# Nanobody variants against methionine--tRNA ligase

Target, methionine--tRNA ligase: MEEAPVEEKKEEIPTEATYSDFAKLELKVGLVKSAEILEKSEKLLRLTVDFGTEERQVLSGIRKFYSPEDVVGKKFVFVTNLQRRKIMGLESQAMIMAAEDENGIVLLQPEKDITPGSKVC

Starting nanobody, numbered sequentially along its chain: EVQLLESGGGEVQPGGSLRLSCAASGFTFSSSNISWYRQAPGKQREWVSTITSYGDAYYAESVKGRFTISRDNAKNTLYLQMSSLRAEDTAVYYCAKSVPVELGKRRPTEHYWGQGTLVTVKP

Predicted starting complex, target first:
């Protein structure tokens, strides 16, 4: 008769996010209504993005992989509550979400049609 | 063979109007998204407007409210109605149709281009 050893394991606390951490981000679907190159930047597109109740200006370093025609009329995932940044004197009011591998970036889209401004969760 | 032929360019005074046309052939026009681009002297070619196969229209901020893109699928013709023209609208205007993208390529979409039509807005 031997009691099973009571193993008191001290697991390393993993670097996990809580749901509360995730919930701090506002993620929304946005429809790109227009896009333009900025002549003095090799990297930036200036986007006008419709979030349903408002439009926002977004500056994004995607120009190496995307032209204006590649993004206009399409819906993407945006973070809408990051601290706003000025880049080249223009305010960037959201961040377009991308996946990246060794070959560059791809933008993230809803799998099916959905209303601009829809919450991403 | 994809062919795009622009016409309707010319000289105009500031505040004037022009209507550009693009005759298209060699692809199924009615199911294609078609675009206008322009290139001013010493500048890069820039996107102006796109009309989808469903008739939804999108515009560069610099032309919004002044230009109207439209299509006539029965005539395989794309149009750009330009009004309130300004000196900065002086450019060669191109009709553009996307080249099919090779799977796995990570670069801006390439286009078939027309020869262009010159629009000059006099000072």

All structures and outcomes here are computed predictions, untested by experiment.

## Round 1: T50E

What happens when T50E puts an acid in the binder's CDR2?

Prediction: Binding is expected to be far weaker. The threonine only grazes target E69 and V72, and the variant cannot be placed reliably. A longer, negative side chain may be repelled by E69. The starting design remains the best so far.

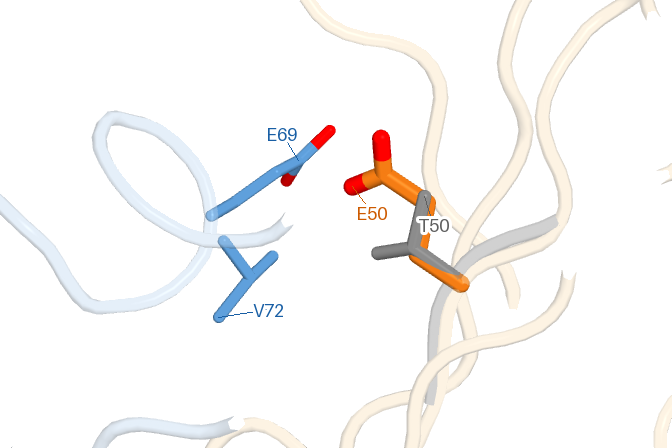
T50E overlaid on the earlier pose, with the old side chain gray, the new one orange and target E69 and V72 blue. Dashes in these pictures mark polar contacts in a single prediction; only those that persist from model to model count as bonds in the text.

## Round 2: T109R

How does T109R, a positive charge in CDR3, fare?

Prediction: It is inferior by the score and is dropped. The threonine hydrogen-bonds to target D70 through both backbone and side chain. Arginine might seem a natural partner for aspartate, but the pose becomes uncertain, perhaps because such a long side chain does not fit here.

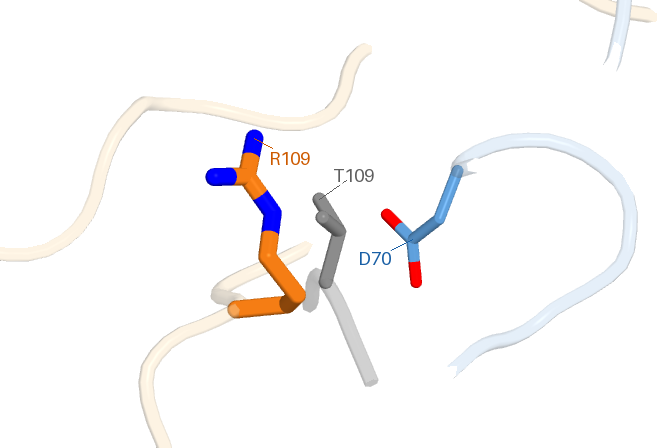
T109R overlaid on the earlier pose, with target D70.

## Round 3: H111Y

What does exchanging one ring for another in CDR3, H111Y, do?

Prediction: A large predicted loss rules it out. The histidine lies against target E69 and hydrogen-bonds to it. Tyrosine is longer and probably cannot reproduce that geometry, though the variant has no dependable structure to confirm this.

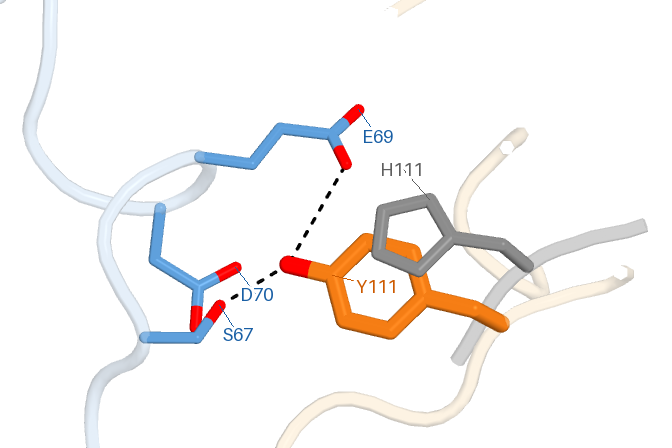
H111Y with target S67, E69 and D70.

## Round 4: Y58S

What follows when Y58S shrinks a CDR2 side chain?

Prediction: The replacement is predicted to impair binding severely and is discarded. The tyrosine rests on target K33, V72 and G73. Serine keeps a hydroxyl but has no ring to cover that surface, which may be why no clear pose emerges.

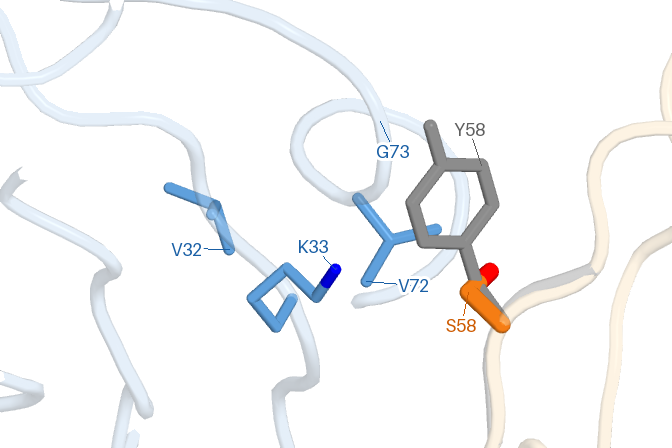
Y58S overlaid on the earlier pose, with target V32, K33, V72 and G73.

## Round 5: S35E

How does the complex respond to S35E in CDR1?

Prediction: The complex is predicted to be strongly destabilized, so serine stays. Its hydroxyl hydrogen-bonds to target E69. Glutamate leaves the binder without a reliable placement, plausibly because it adds bulk and sets one acid against another.

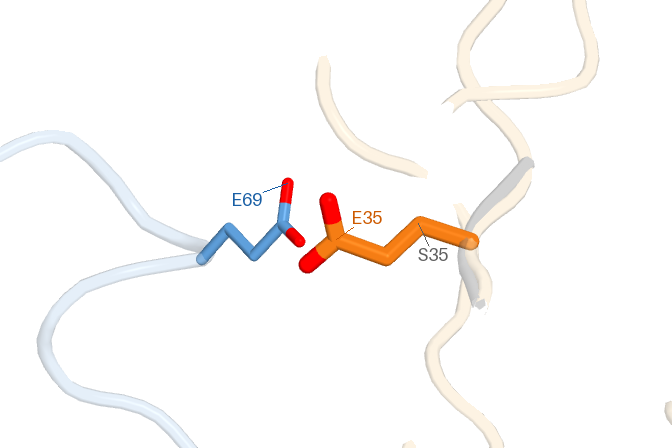
S35E overlaid on the earlier pose, with target E69.

## Round 6: S35K

What about a positive charge at the same position, S35K?

Prediction: This variant is also predicted to bind far more weakly and is set aside. Lysine could in principle replace the serine's hydrogen bond to target E69 with a salt bridge, yet the pose is again uncertain. Since both charges fare badly, size is the likelier constraint.

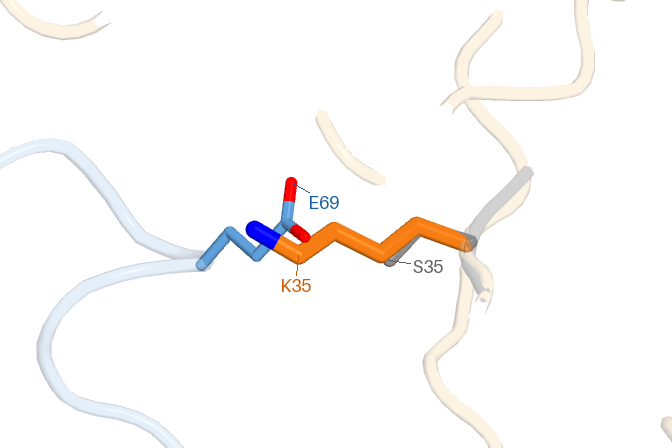
S35K overlaid on the earlier pose, with target E69.

## Round 7: Y59P

What is the effect of a proline in CDR2, Y59P?

Prediction: Modelled binding is about the same, and the replacement is not kept. Both residues merely brush target K33 and S34. Binder P108 picks up a contact with target S67, to no evident benefit. Unlike its neighbour Y58, this tyrosine seems to contribute little.

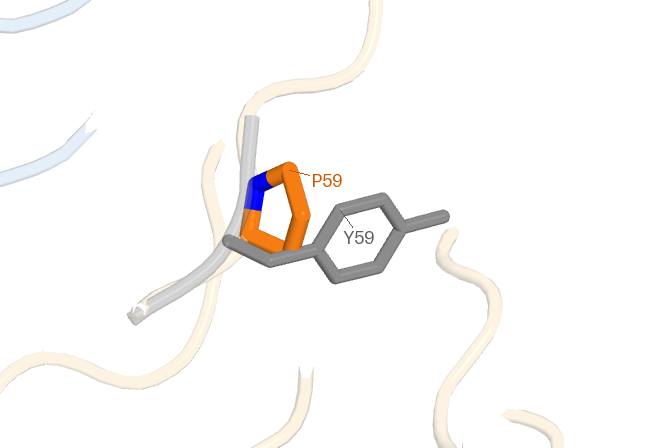
Y59P, with no target residue near enough to draw.

## Round 8: R106K/R107E

How does R106K/R107E, replacing two adjacent CDR3 arginines, compare?

Prediction: The pair is far inferior by the score and is dropped. Binder R106 forms a salt bridge with target D101, hydrogen-bonds to the backbone of target G104 and lies against target F65, N103 and V106. Binder R107 only skims target K64 and F65. The variant has no trustworthy pose. Losing the R106 network is a plausible cause, but the charge reversal next door cannot be separated from it.

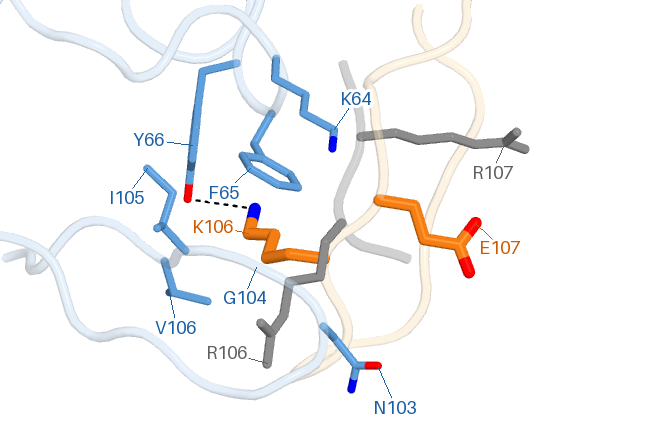
R106K/R107E with target K64, F65, Y66 and N103 to V106.

## Round 9: Y58P/P108T

What happens when Y58P/P108T adds a proline to CDR2 and removes one from CDR3?

Prediction: The result is a large predicted loss, and neither replacement is kept. Originally the tyrosine covers target K33, V72 and G73, while the proline sits against target K64, F65 and Y66. The variant cannot be positioned with confidence. Round 4 suggests that losing the tyrosine could be enough, so the cost of P108T is unknown.

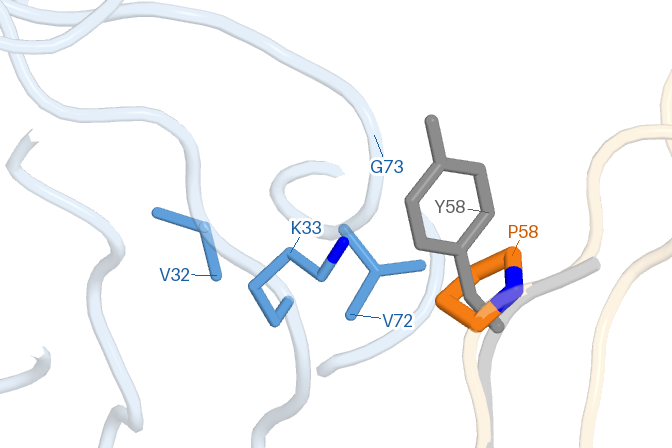
Y58P overlaid on the earlier pose, with target V32, K33, V72 and G73.

## Round 10: T109P

How does T109P in CDR3 affect the design?

Prediction: It is predicted to improve binding and becomes the best design so far. The threonine's hydrogen bonds to target D70 give way to a ring nestled against target F65, Y66 and S67. Elsewhere, binder Q44 gains a hydrogen bond to the backbone of target E39, and binder P108 loses contact with target K64. Proline may stiffen the loop while fitting a surface that the long arginine of round 2 does not suit.

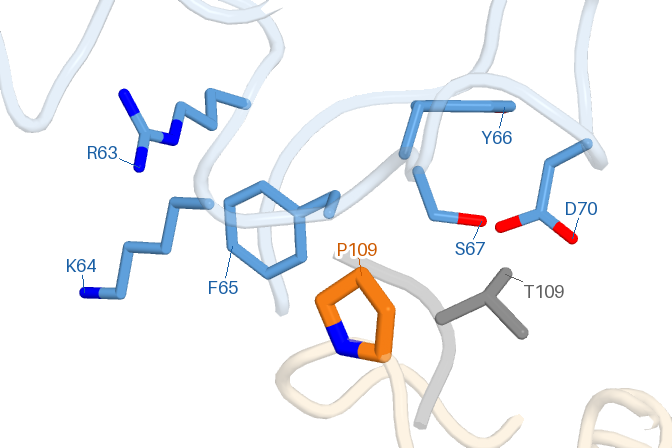
T109P with target R63 to S67 and D70, the old binder overlaid on the new pose.

## Round 11: G104A

What does an added methyl group in CDR3, G104A, do to the T109P design?

Prediction: The variant is predicted to bind more weakly and is not kept. Neither glycine nor alanine touches the target consistently. Binder R106 loses contact with target F65, while binder S35 settles against target E69 and binder S98 gains a hydrogen bond to target D70. These shifts do not clearly explain the loss.

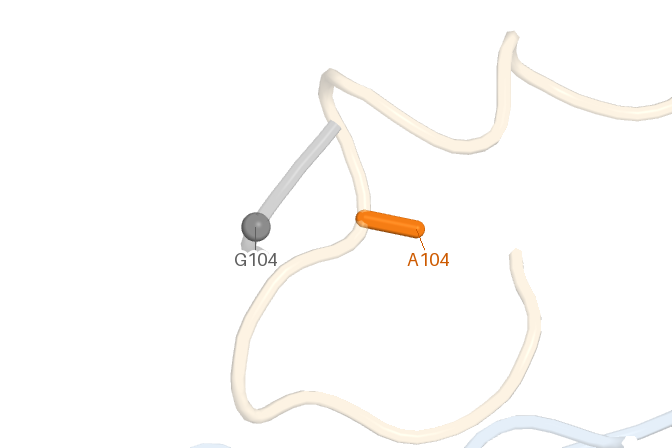
G104A, the old binder overlaid on the new pose, with no target residue near enough to draw.

## Round 12: R106H/R107Y

How do two aromatic side chains in CDR3, R106H/R107Y, fare?

Prediction: Together they are predicted to impair binding, so both arginines stay. The histidine hydrogen-bonds to the backbone of target N103 and G104 and still meets target V106, but lacks the salt bridge to target D101 and the contact with target F65. The tyrosine hardly reaches F65. New hydrogen bonds from binder S98 and H111 to target D70 and S67, respectively, apparently do not compensate. The missing salt bridge may matter, though neither replacement is tested alone.

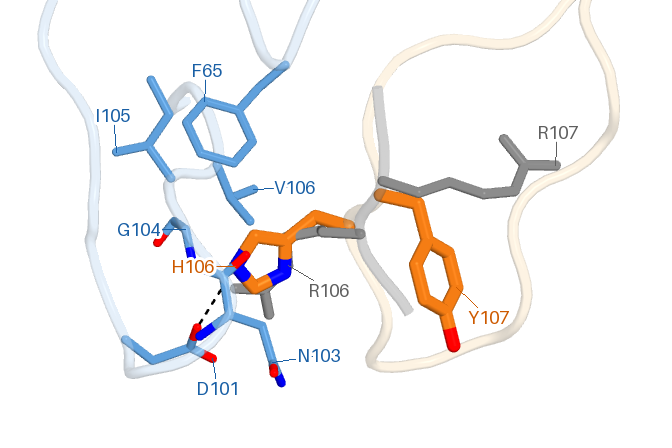
R106H/R107Y with target F65, D101 and N103 to V106.

## Round 13: V101R

What comes of V101R, a long basic side chain in CDR3?

Prediction: Computed binding is essentially unchanged, and valine is retained. The valine has no lasting target contact, whereas arginine forms a salt bridge with target D70. An exposed ion pair may only just repay the cost of shedding water and ordering a flexible side chain.

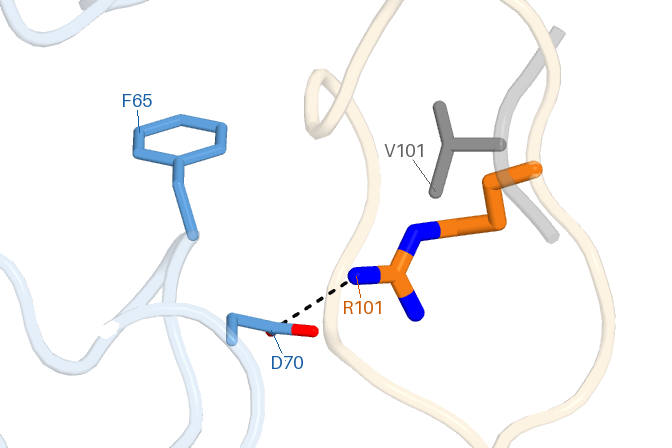
V101R with target F65 and D70.

## Round 14: Y59L

What does a leucine in CDR2, Y59L, bring?

Prediction: The variant is about level by the score and is not carried forward. Leucine, like tyrosine, makes only glancing contact with target K33 and S34. Together with round 7, this suggests a tolerant position at the edge of the interface.

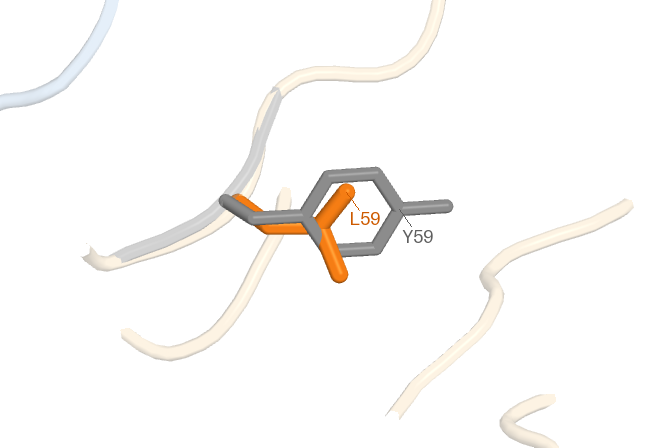
Y59L, with no target residue near enough to draw.

## Round 15: G104R

How does the design respond to G104R in CDR3?

Prediction: It is predicted to bind far more tightly, making G104R/T109P the best design so far. Where glycine has no stable contact, arginine forms a salt bridge with target D70 and a hydrogen bond to the backbone of target F65. Binder R106 loses its contact with F65, as it does with G104A, so that loss does not distinguish the two. Reach and charge probably do: alanine gives up glycine's flexibility without reaching the target, while arginine spans the gap.

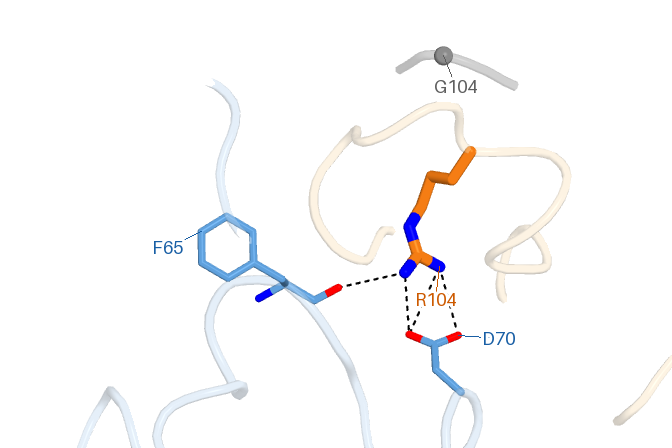
G104R with target F65 and D70, the old binder overlaid on the new pose.

## Round 16: Y54E/S98R

What results from Y54E/S98R, an acid in CDR2 with a base in CDR3?

Prediction: The pair is predicted to destabilize the complex greatly and is discarded. Binder position 54 has no persistent target contact in either form. At position 98, arginine stays against target E69 but trades the serine's hydrogen bond to it for one to target S67 and a salt bridge with target D70. Binder R104 loses its bonds to both D70 and target F65, although binder R106 regains F65. The arginines at 98 and 104 may compete for one aspartate, but Y54E could also contribute.

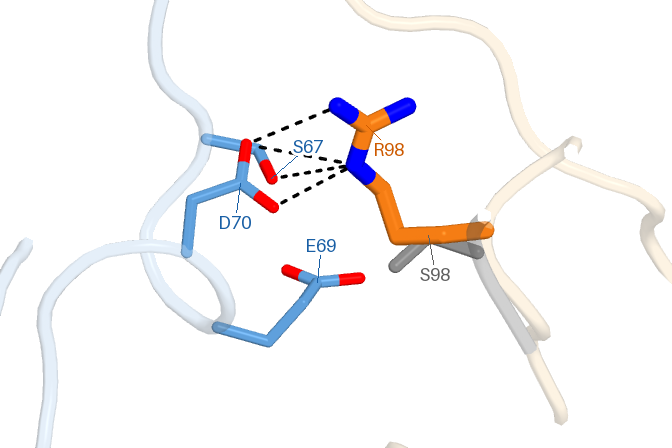
S98R with target S67, E69 and D70.

## Round 17: V101R

How does V101R fare in the G104R/T109P design?

Prediction: There is no appreciable predicted gain or loss, so the best design so far stands. Here the valine already leans on target Y66 and D70. Arginine keeps contact with Y66 and hydrogen-bonds to it and to the backbone of target F65 and I105, while binder S35 gains a hydrogen bond to target E69. The new bonds may simply balance what the valine provides.

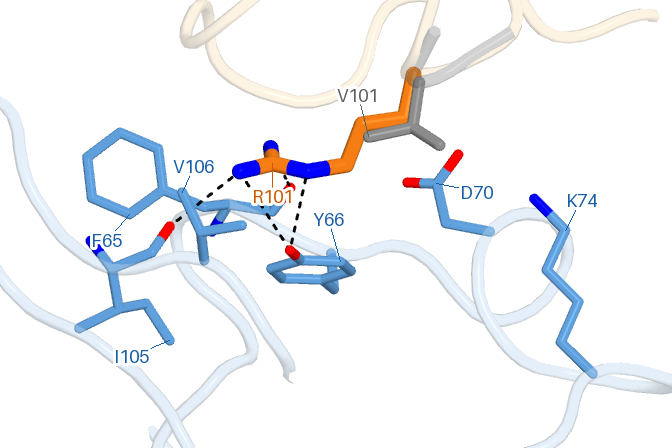
V101R with target F65, Y66, D70, K74, I105 and V106.

## Round 18: Y54G/V101R

What happens with Y54G/V101R, which pairs that arginine with a glycine in CDR2?

Prediction: The combination is superior by the score, and both replacements are kept. Neither tyrosine nor glycine at binder position 54 holds a target contact. At 101, the valine's contacts with target Y66 and D70 give way to an arginine that hydrogen-bonds to target Q109 and sits near the like charge of target K74. Binder S35 again gains its bond to target E69. Since V101R alone is neutral, Y54G appears to matter, either by itself or together with the arginine. The contacts do not reveal how.

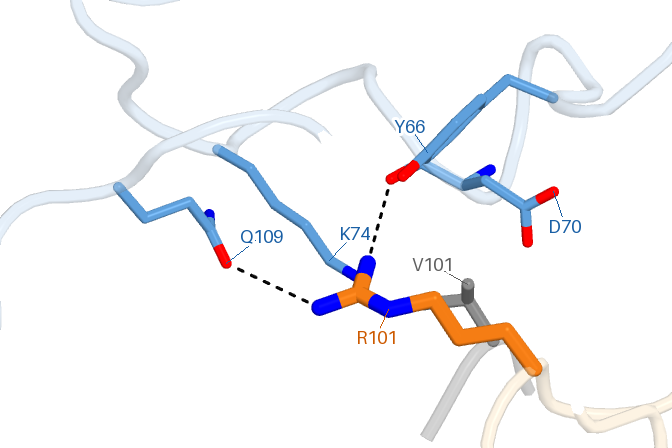
V101R with target Y66, D70, K74 and Q109.

## What the predictions favor

The best design overall is Y54G/V101R/G104R/T109P, which has a confidently modelled interface and is predicted to bind far more tightly than the start.

Its sequence: EVQLLESGGGEVQPGGSLRLSCAASGFTFSSSNISWYRQAPGKQREWVSTITSGGDAYYAESVKGRFTISRDNAKNTLYLQMSSLRAEDTAVYYCAKSVPRELRKRRPPEHYWGQGTLVTVKP

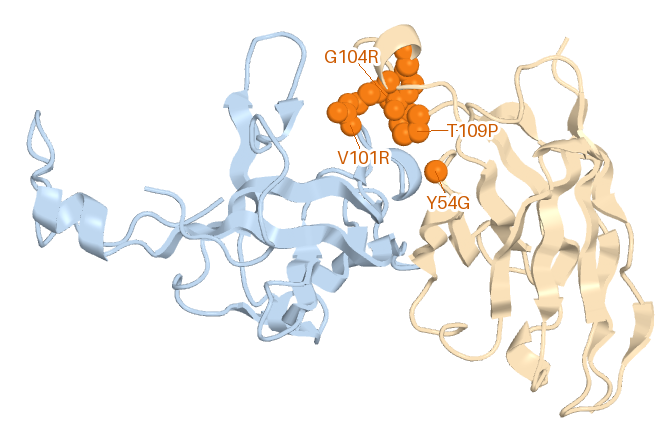
The final complex, with the target pale blue, the binder pale orange and side chains that differ from the start as orange spheres.

The predictions favor a binder that engages the target's acidic pair, E69 and D70, in different ways. E69 takes hydrogen bonds from the polar side chains of binder S35, Y37 and H111, with the small S98 alongside. D70 suits an arginine reaching from binder position 104, while another at 106 pairs with target D101.

Rings supply much of the close fit. Binder P109 lies against target F65 to S67, binder Y58 covers target K33, V72 and G73, and framework W47 meets target S34, A35, P68 and V72. Framework Q44 adds hydrogen bonds to target E39 and R63, and framework E61 to target S34 and T48, though no round tests the framework. Binder position 59 tolerates both replacements tried, and glycine at 54 with arginine at 101 is favored as a pair.

The predictions argue against long charged side chains at binder position 35, glutamate at 50, losing the ring at 58, alanine at 104, arginine at 109 and tyrosine at 111. Paired replacements also caution, less conclusively, against replacing R106 or placing arginine at 98. Near this target's acids, positive charge appears to help only where the side chain has the room and reach to use it.